Engineer: How does a binder cover a surface where greasy side chains sit among charged ones, without burying a charge unpaired? The target is an archaeal aromatic-ring-hydroxylating dioxygenase, possibly one domain of it: MIYSSKNMDGNHINDLIDVLLYEAEILDNHQYDKWIDMLTEDIEYKMPVRITREKEDKETDLELSKSQYHFIDNKESILMRVNRYKNEYAWSENPPSRTKHFITNVRIEKVNETESIVKSYVLFYRSRRDNAYPEIFAYERLDKFRYENNKWKLAKRNIIPENSVLPLMNLSNFL

The starting design is a helical minibinder of 64 residues: SEEEREERRKREREIRDENLEEGKRFLNDPDAELAKKYYPTPEQKEKAFQKHEAAQNEFFKDAL

The predicted pose of the binder on its target:
Amino acid sequence: MIYSSKNMDGNHINDLIDVLLYEAEILDNHQYDKWIDMLTEDIEYKMPVRITREKEDKETDLELSKSQYHFIDNKESILMRVNRYKNEYAWSENPPSRTKHFITNVRIEKVNETESIVKSYVLFYRSRRDNAYPEIFAYERLDKFRYENNKWKLAKRNIIPENSVLPLMNLSNFL
Amino acid sequence: SEEEREERRKREREIRDENLEEGKRFLNDPDAELAKKYYPTPEQKEKAFQKHEAAQNEFFKDAL
């Protein structure tokens, strides 16, 4: 990925950073309806598997699988996941996990007036009520944002895990 | 082994079928507020299911 400032002004950069921070806040507060509203209708949301193959693998210079994913979601799949999570959350005997998305190392490249590429690092913290040890997961996001209806919306998120085996009991939170 | 790979493909096909059934339940669930909001008409529900099915088929294409 090439970071380039092709005549970007500070308002453009600040707007996208604000979107990332807003997203982290609404995800951490389980405000799924608000998160869905910031997605484009053609959203692609995916995380490839990180390869731990032997050196004789002809794809050894690429640590990420080209064919295996932990998930690939479109808008419809995301809505079904949100619906499932809302049903589980409505059961008051098992409150949702507490999360924090710490967003850092933000790099922004303007592609044109309506599209920008945004790379960020995330440290994801999740604690369960009955567990003394939190789950901690580091990953990168390679995002595409599109300006639609006076808003920057997420059009693509490619999540690059730092682990081959995820340090999470489940994938019931958005990353 | 080929037996292990075929068993994996069978399991993946079962997961695909379960995901398709979940999609039908969501789109037709009268209590699913998101389905009502985003896919209120029968035509919209049908298009949403077709997109869901296409995505599932692509994700599991090696098992199909």

Analyst: Every structure and binding effect here is computed, not measured. Each round is compared with the best design so far, the reference.

Engineer: Binder Phe59, in helix 3, rests against target Tyr69, Phe71 and Ile72. So if I introduce F59H, does binding go down?

Analyst: No, predicted binding goes up, and F59H joins the reference. His59 keeps those neighbours and hydrogen-bonds to the Tyr69 backbone. A ring that can also satisfy a polar group seems to suit this spot.

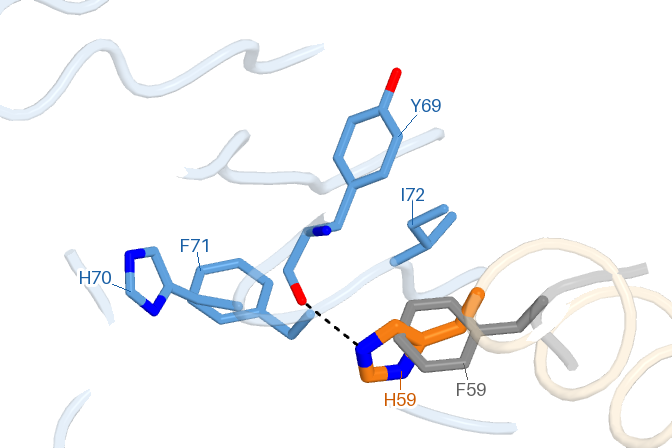
F59H beside target Tyr69, Phe71 and Ile72, with the old side chain gray, the new orange and target residues blue. In every panel, a dashed line is a polar contact in that particular model; some don't hold up in repeat predictions, and the text doesn't count them.

Engineer: In binder helix 2, Leu34 touches target Ile36, Leu79 and Val82, and Tyr38 shares the first two. Does L34I/Y38M undermine what the reference does well?

Analyst: Yes, it is predicted to. Both positions lose target Ile36, suggesting that shape matters here as well as greasiness.

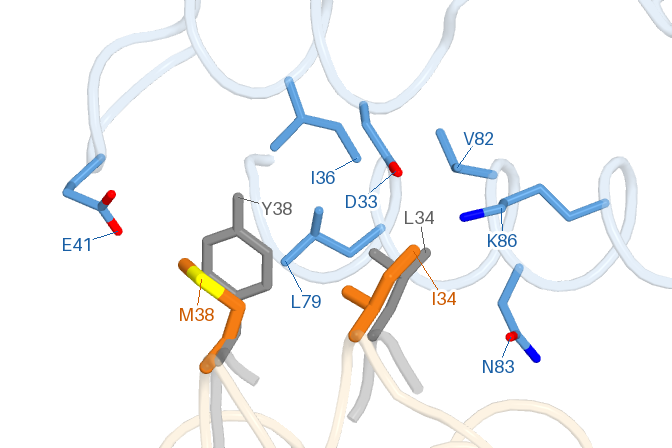
L34I/Y38M beside target Ile36, Leu79 and Val82.

Engineer: Binder Ala55, in helix 3, grazes target Ile72, Asn74 and Ser77. If A55Y were made, would binding suffer?

Analyst: Yes, modelled binding suffers. Tyr55 lies along target residues 72 to 74 and hydrogen-bonds to the Asp73 backbone, but binder Lys51 loses its backbone bond to Asn74, and binder Leu27 leaves target Met80. Fitting the ring may shift the binder.

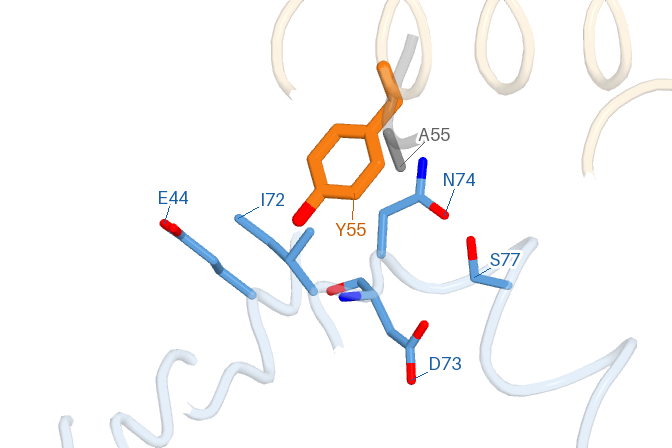
A55Y beside target Ile72, Asp73 and Asn74.

Engineer: Binder Glu22 and Lys51 form salt bridges with target Arg84 and Glu76 respectively, while the binder's loop residue Tyr39 touches Glu76 and Leu79. Would E22N/Y39L/K51E hurt the grip?

Analyst: Yes, the predicted grip weakens greatly, and no reliable bound arrangement emerges. Removing both charge pairs and placing an acid near Glu76 could explain it, though the mutations aren't separated.

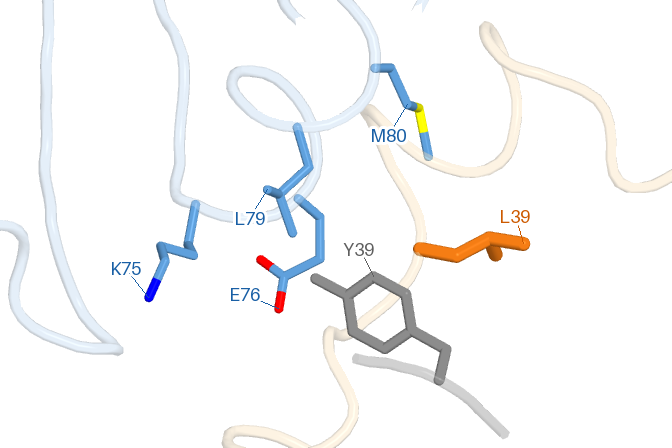
Y39L, overlaid on the reference pose, beside target Glu76 and Leu79.

Engineer: So if I introduce just E22G in helix 1, removing the side chain paired with target Arg84, does binding go down?

Analyst: Yes, computed binding drops sharply. Gly22 makes no lasting contact. The missing salt bridge probably matters, and glycine may also loosen the helix.

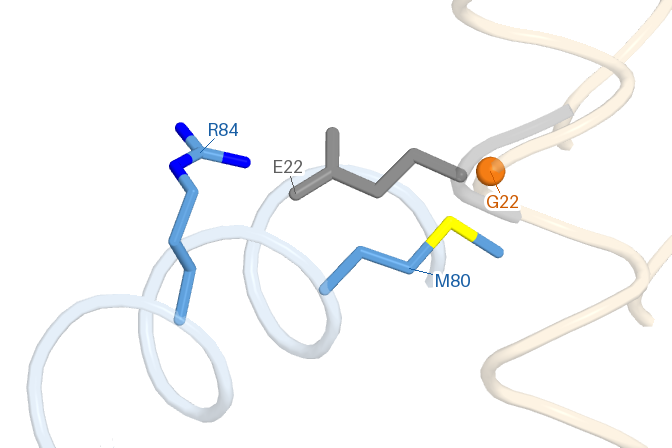
E22G beside target Met80 and Arg84.

Engineer: Next door, binder Gly23 only brushes target Met80. Does G23I undermine the reference?

Analyst: Yes, it lowers expected binding. Ile23 reaches target Glu76 and Met80, but binder Leu27 loses Met80 and Lys51 loses its bond to target Asn74. The added bulk may displace existing contacts.

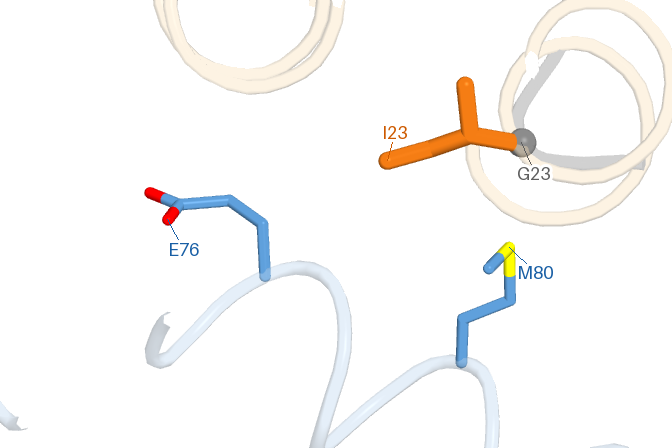
G23I beside target Glu76 and Met80.

Engineer: Binder Lys51, in helix 3, pairs with target Glu76 and has that backbone bond to Asn74. If K51T were made, would binding suffer?

Analyst: Yes, severely, by prediction. The binder cannot be placed with confidence. Threonine is short and uncharged, so losing the partner for Glu76 is a likely cause.

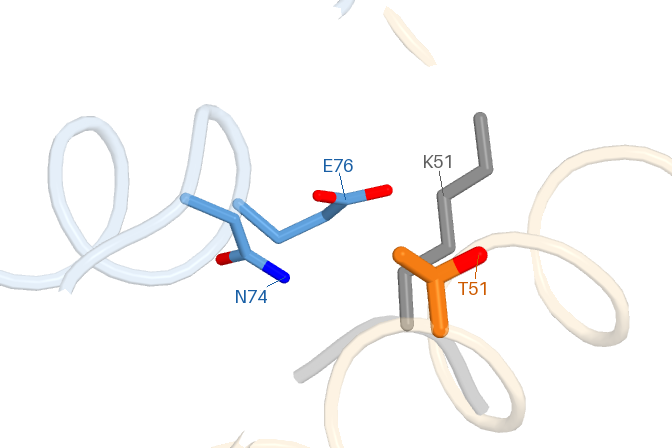
K51T beside target Asn74 and Glu76.

Engineer: Binder Phe26 covers target Leu79, Met80 and Asn83, Ala32 in a binder loop skims Asn83, and His59 bonds to target Tyr69. Would F26A/A32Q/H59L hurt the grip?

Analyst: Yes, modelled binding is far weaker, with no dependable pose. Stripping a ring from the hydrophobic patch and removing histidine's polar group could both contribute.

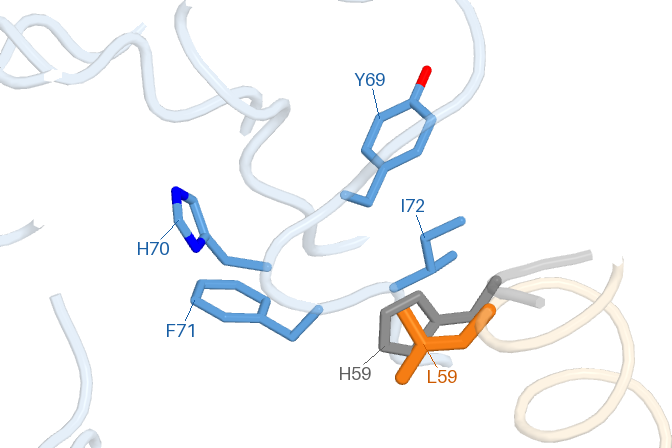
H59L beside target Tyr69, Phe71 and Ile72.

Engineer: Binder Arg8 and Glu58 scarcely reach target Gln68 and Ile72 respectively, while Glu22 pairs with target Arg84. So if I introduce R8M/E22I/E58N, does binding go down?

Analyst: Yes, predicted binding falls steeply, and the binder's placement is uncertain. That fits a need for Glu22, although the other mutations may add to the loss.

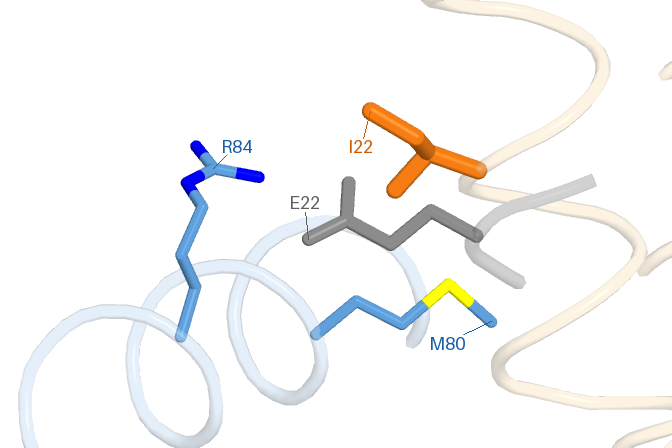
E22I, overlaid on the reference pose, beside target Met80 and Arg84.

Engineer: In binder helix 3, His52 hydrogen-bonds to target Ser77 and touches Met80, while Gln56 grazes target Ile72 and Ser77. Does H52Y/Q56M undermine the reference?

Analyst: No, it is predicted to build on it, and both mutations carry forward. Tyr52 spreads across target Glu76, Ser77 and Met80 without the hydrogen bond, and Met56 remains peripheral. Binder Tyr39 gains a bond to Glu76 as Lys51 loses its salt bridge. Broader packing may help, but neither mutation is isolated.

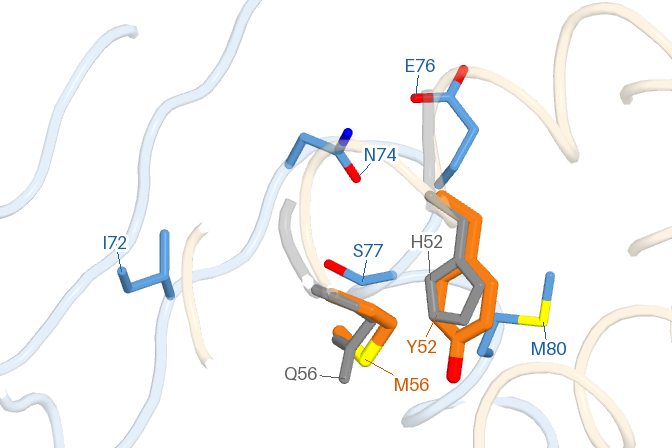
H52Y/Q56M beside target Ile72, Glu76, Ser77 and Met80.

Engineer: Binder Gly23 still hardly meets target Met80. If G23I were made in this reference, would binding suffer?

Analyst: Yes, computed binding suffers. Ile23 meets target Glu76 and Met80, while binder Tyr52 loses Met80. The two side chains may compete for it.

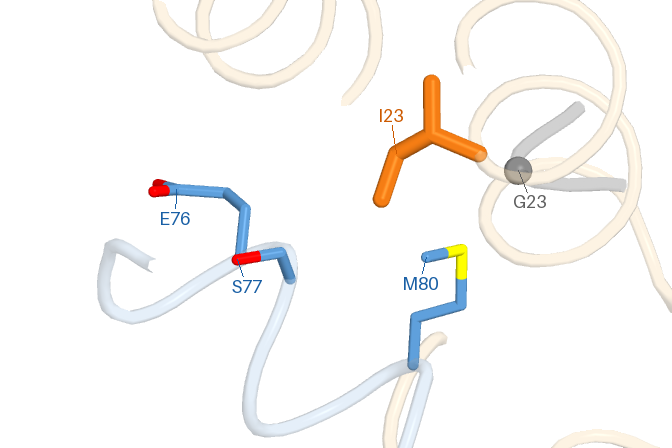
G23I beside target Glu76, Ser77 and Met80.

Engineer: Binder Leu34 sits against target Ile36, Leu79, Val82 and Asn83, and binder Lys61 against target Ser67. Would L34W/K61N hurt the grip?

Analyst: Yes, it is expected to weaken binding. Trp34 extends to target Tyr32, Asp33 and Lys86, but Asn61 has no stable contact and His59 stops packing against target Tyr69. Losses along binder helix 3 may outweigh the wider coverage.

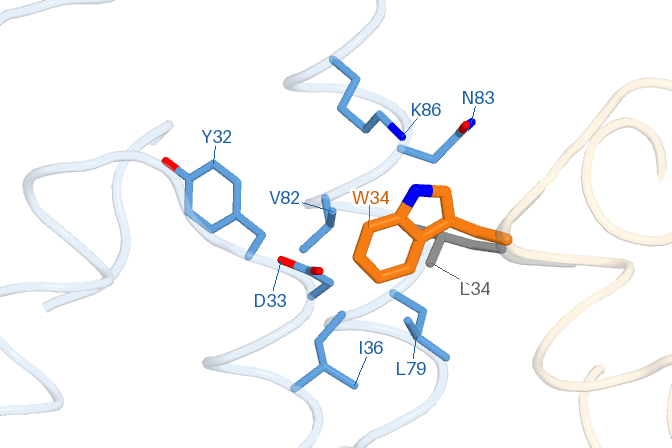
L34W beside target Tyr32, Ile36, Val82 and Lys86.

Engineer: Binder Ala55 still only skims target Ile72, Asn74 and Ser77. So if I introduce A55Y now, does binding go down?

Analyst: Yes, predicted binding drops a long way. Tyr55 again bonds to the target's Asp73 backbone, but binder Lys51 and His59 lose their hydrogen bonds to target Asn74 and Tyr69, apparently a poor trade.

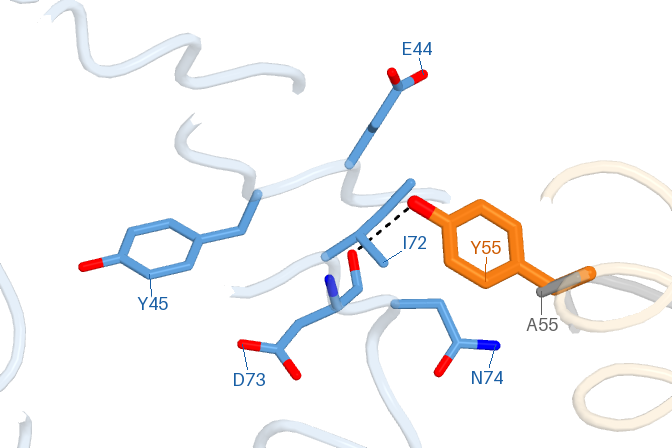
A55Y beside target Ile72, Asp73 and Asn74, with the old binder overlaid on the new pose.

Engineer: Binder Ala48, in helix 3, lightly touches target Glu76. Does A48R undermine the reference?

Analyst: Yes, badly, in the prediction. No trustworthy pose remains to explain why. Arginine might be too large here, despite the nearby opposite charge.

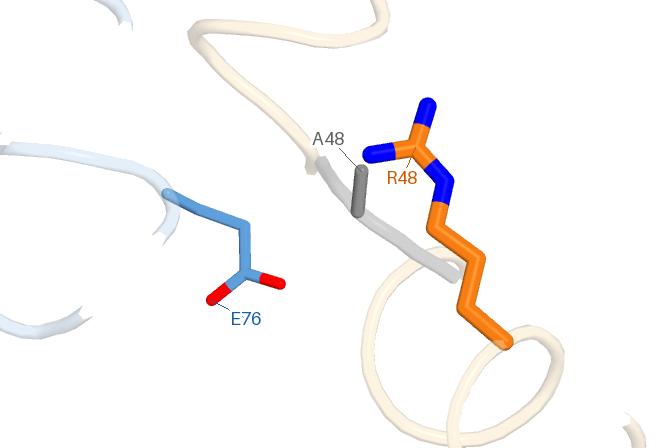
A48R, overlaid on the reference pose, beside target Glu76.

Engineer: Binder Glu22 bridges to target Arg84, and Gly23 brushes target Met80. If E22Y/G23L were made, would binding suffer?

Analyst: Yes, modelled binding suffers greatly. Both new residues touch Met80, which binder Tyr52 loses along with target Glu76. Tyr22 leans on Arg84, but packing seems a poor substitute for the charge pair.

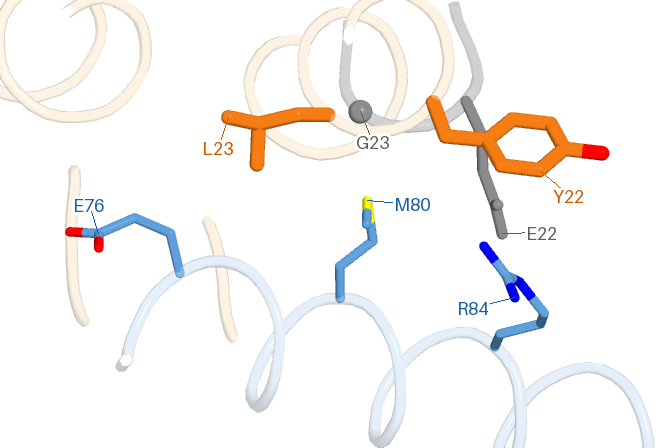
E22Y/G23L beside target Glu76, Met80 and Arg84.

Engineer: Binder Gly23 and Ala55 make only glancing contacts, while His59 engages target Tyr69, Phe71 and Ile72. Would G23Y/A55Y/H59F hurt the grip?

Analyst: Yes, the computed grip is much weaker. Tyr23 reaches target Glu76 and Met80, but binder Tyr39 loses Glu76. Tyr55 and Phe59 pack without bonding to the target backbone. Bulk may be replacing useful polar contacts.

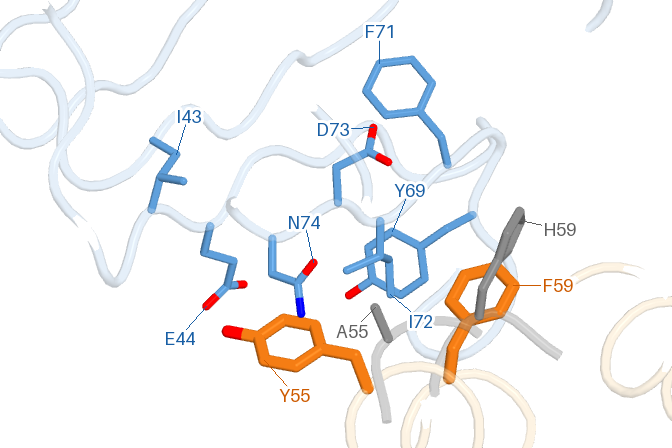
A55Y/H59F beside target Tyr69, Ile72, Asp73 and Asn74.

Engineer: Binder Asp17, in helix 1, has no steady contact, Gly23 grazes target Met80, and Ala55 grazes target Ile72, Asn74 and Ser77. So if I introduce D17E/G23I/A55Y, does binding go down?

Analyst: No, predicted binding rises greatly, and all three mutations are kept. Ile23 covers target Glu76, Ser77 and Met80. Tyr55 lies along target residues 72 to 74, bonds to the Asp73 backbone and now reaches Glu44. Binder Glu12 gains a hydrogen bond to target Ser67, while Glu17 has no lasting contact.

G23I and A55Y each lose alone, so together they may seat the binder in a way neither allows separately. The contacts don't reveal what D17E contributes.

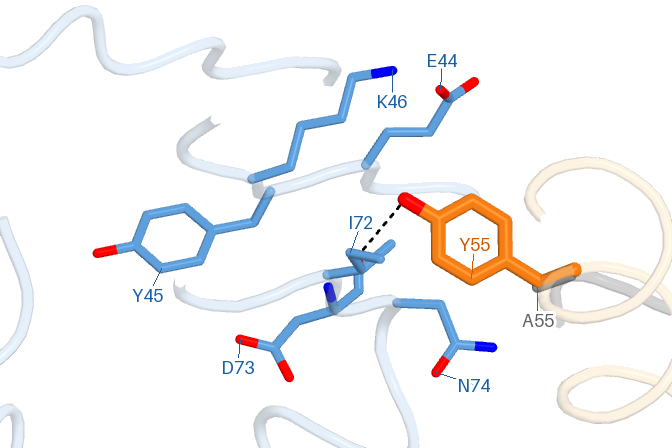
A55Y beside target Glu44, Ile72, Asp73 and Asn74, with the old binder overlaid on the new pose.

Engineer: Which design comes out best?

Analyst: The one carrying D17E/G23I/H52Y/A55Y/Q56M/F59H, predicted to bind far better than the start, with a confidently modelled interface: SEEEREERRKREREIREENLEEIKRFLNDPDAELAKKYYPTPEQKEKAFQKYEAYMNEHFKDAL

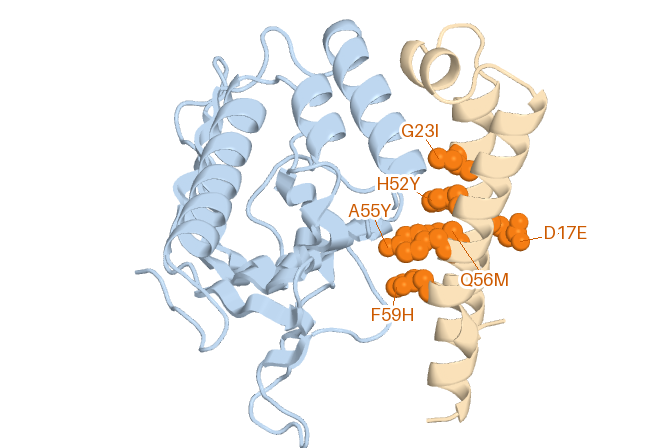
The final complex, with the target pale blue, the binder pale orange and side chains changed from the start as orange spheres.

Engineer: What does this target want from a binder?

Analyst: The predictions favor an acid at binder position 22 for target Arg84, and a long, positive side chain at 51 for target Glu76. Around these, binder Phe26, Leu34, Tyr38 and Tyr39 cover the hydrophobic patch at target Leu79. Histidine is preferred to phenylalanine at 59, although its hydrogen bond isn't evident in the final complex. Binder Tyr52 and Met56 are favored as a pair, and Ile23 and Tyr55 only in combination, alongside Glu17.

They argue against removing either charge, placing arginine at 48, or enlarging 23 or 55 alone. A larger side chain often gains contacts at its neighbours' expense, so judge each mutation across the whole interface.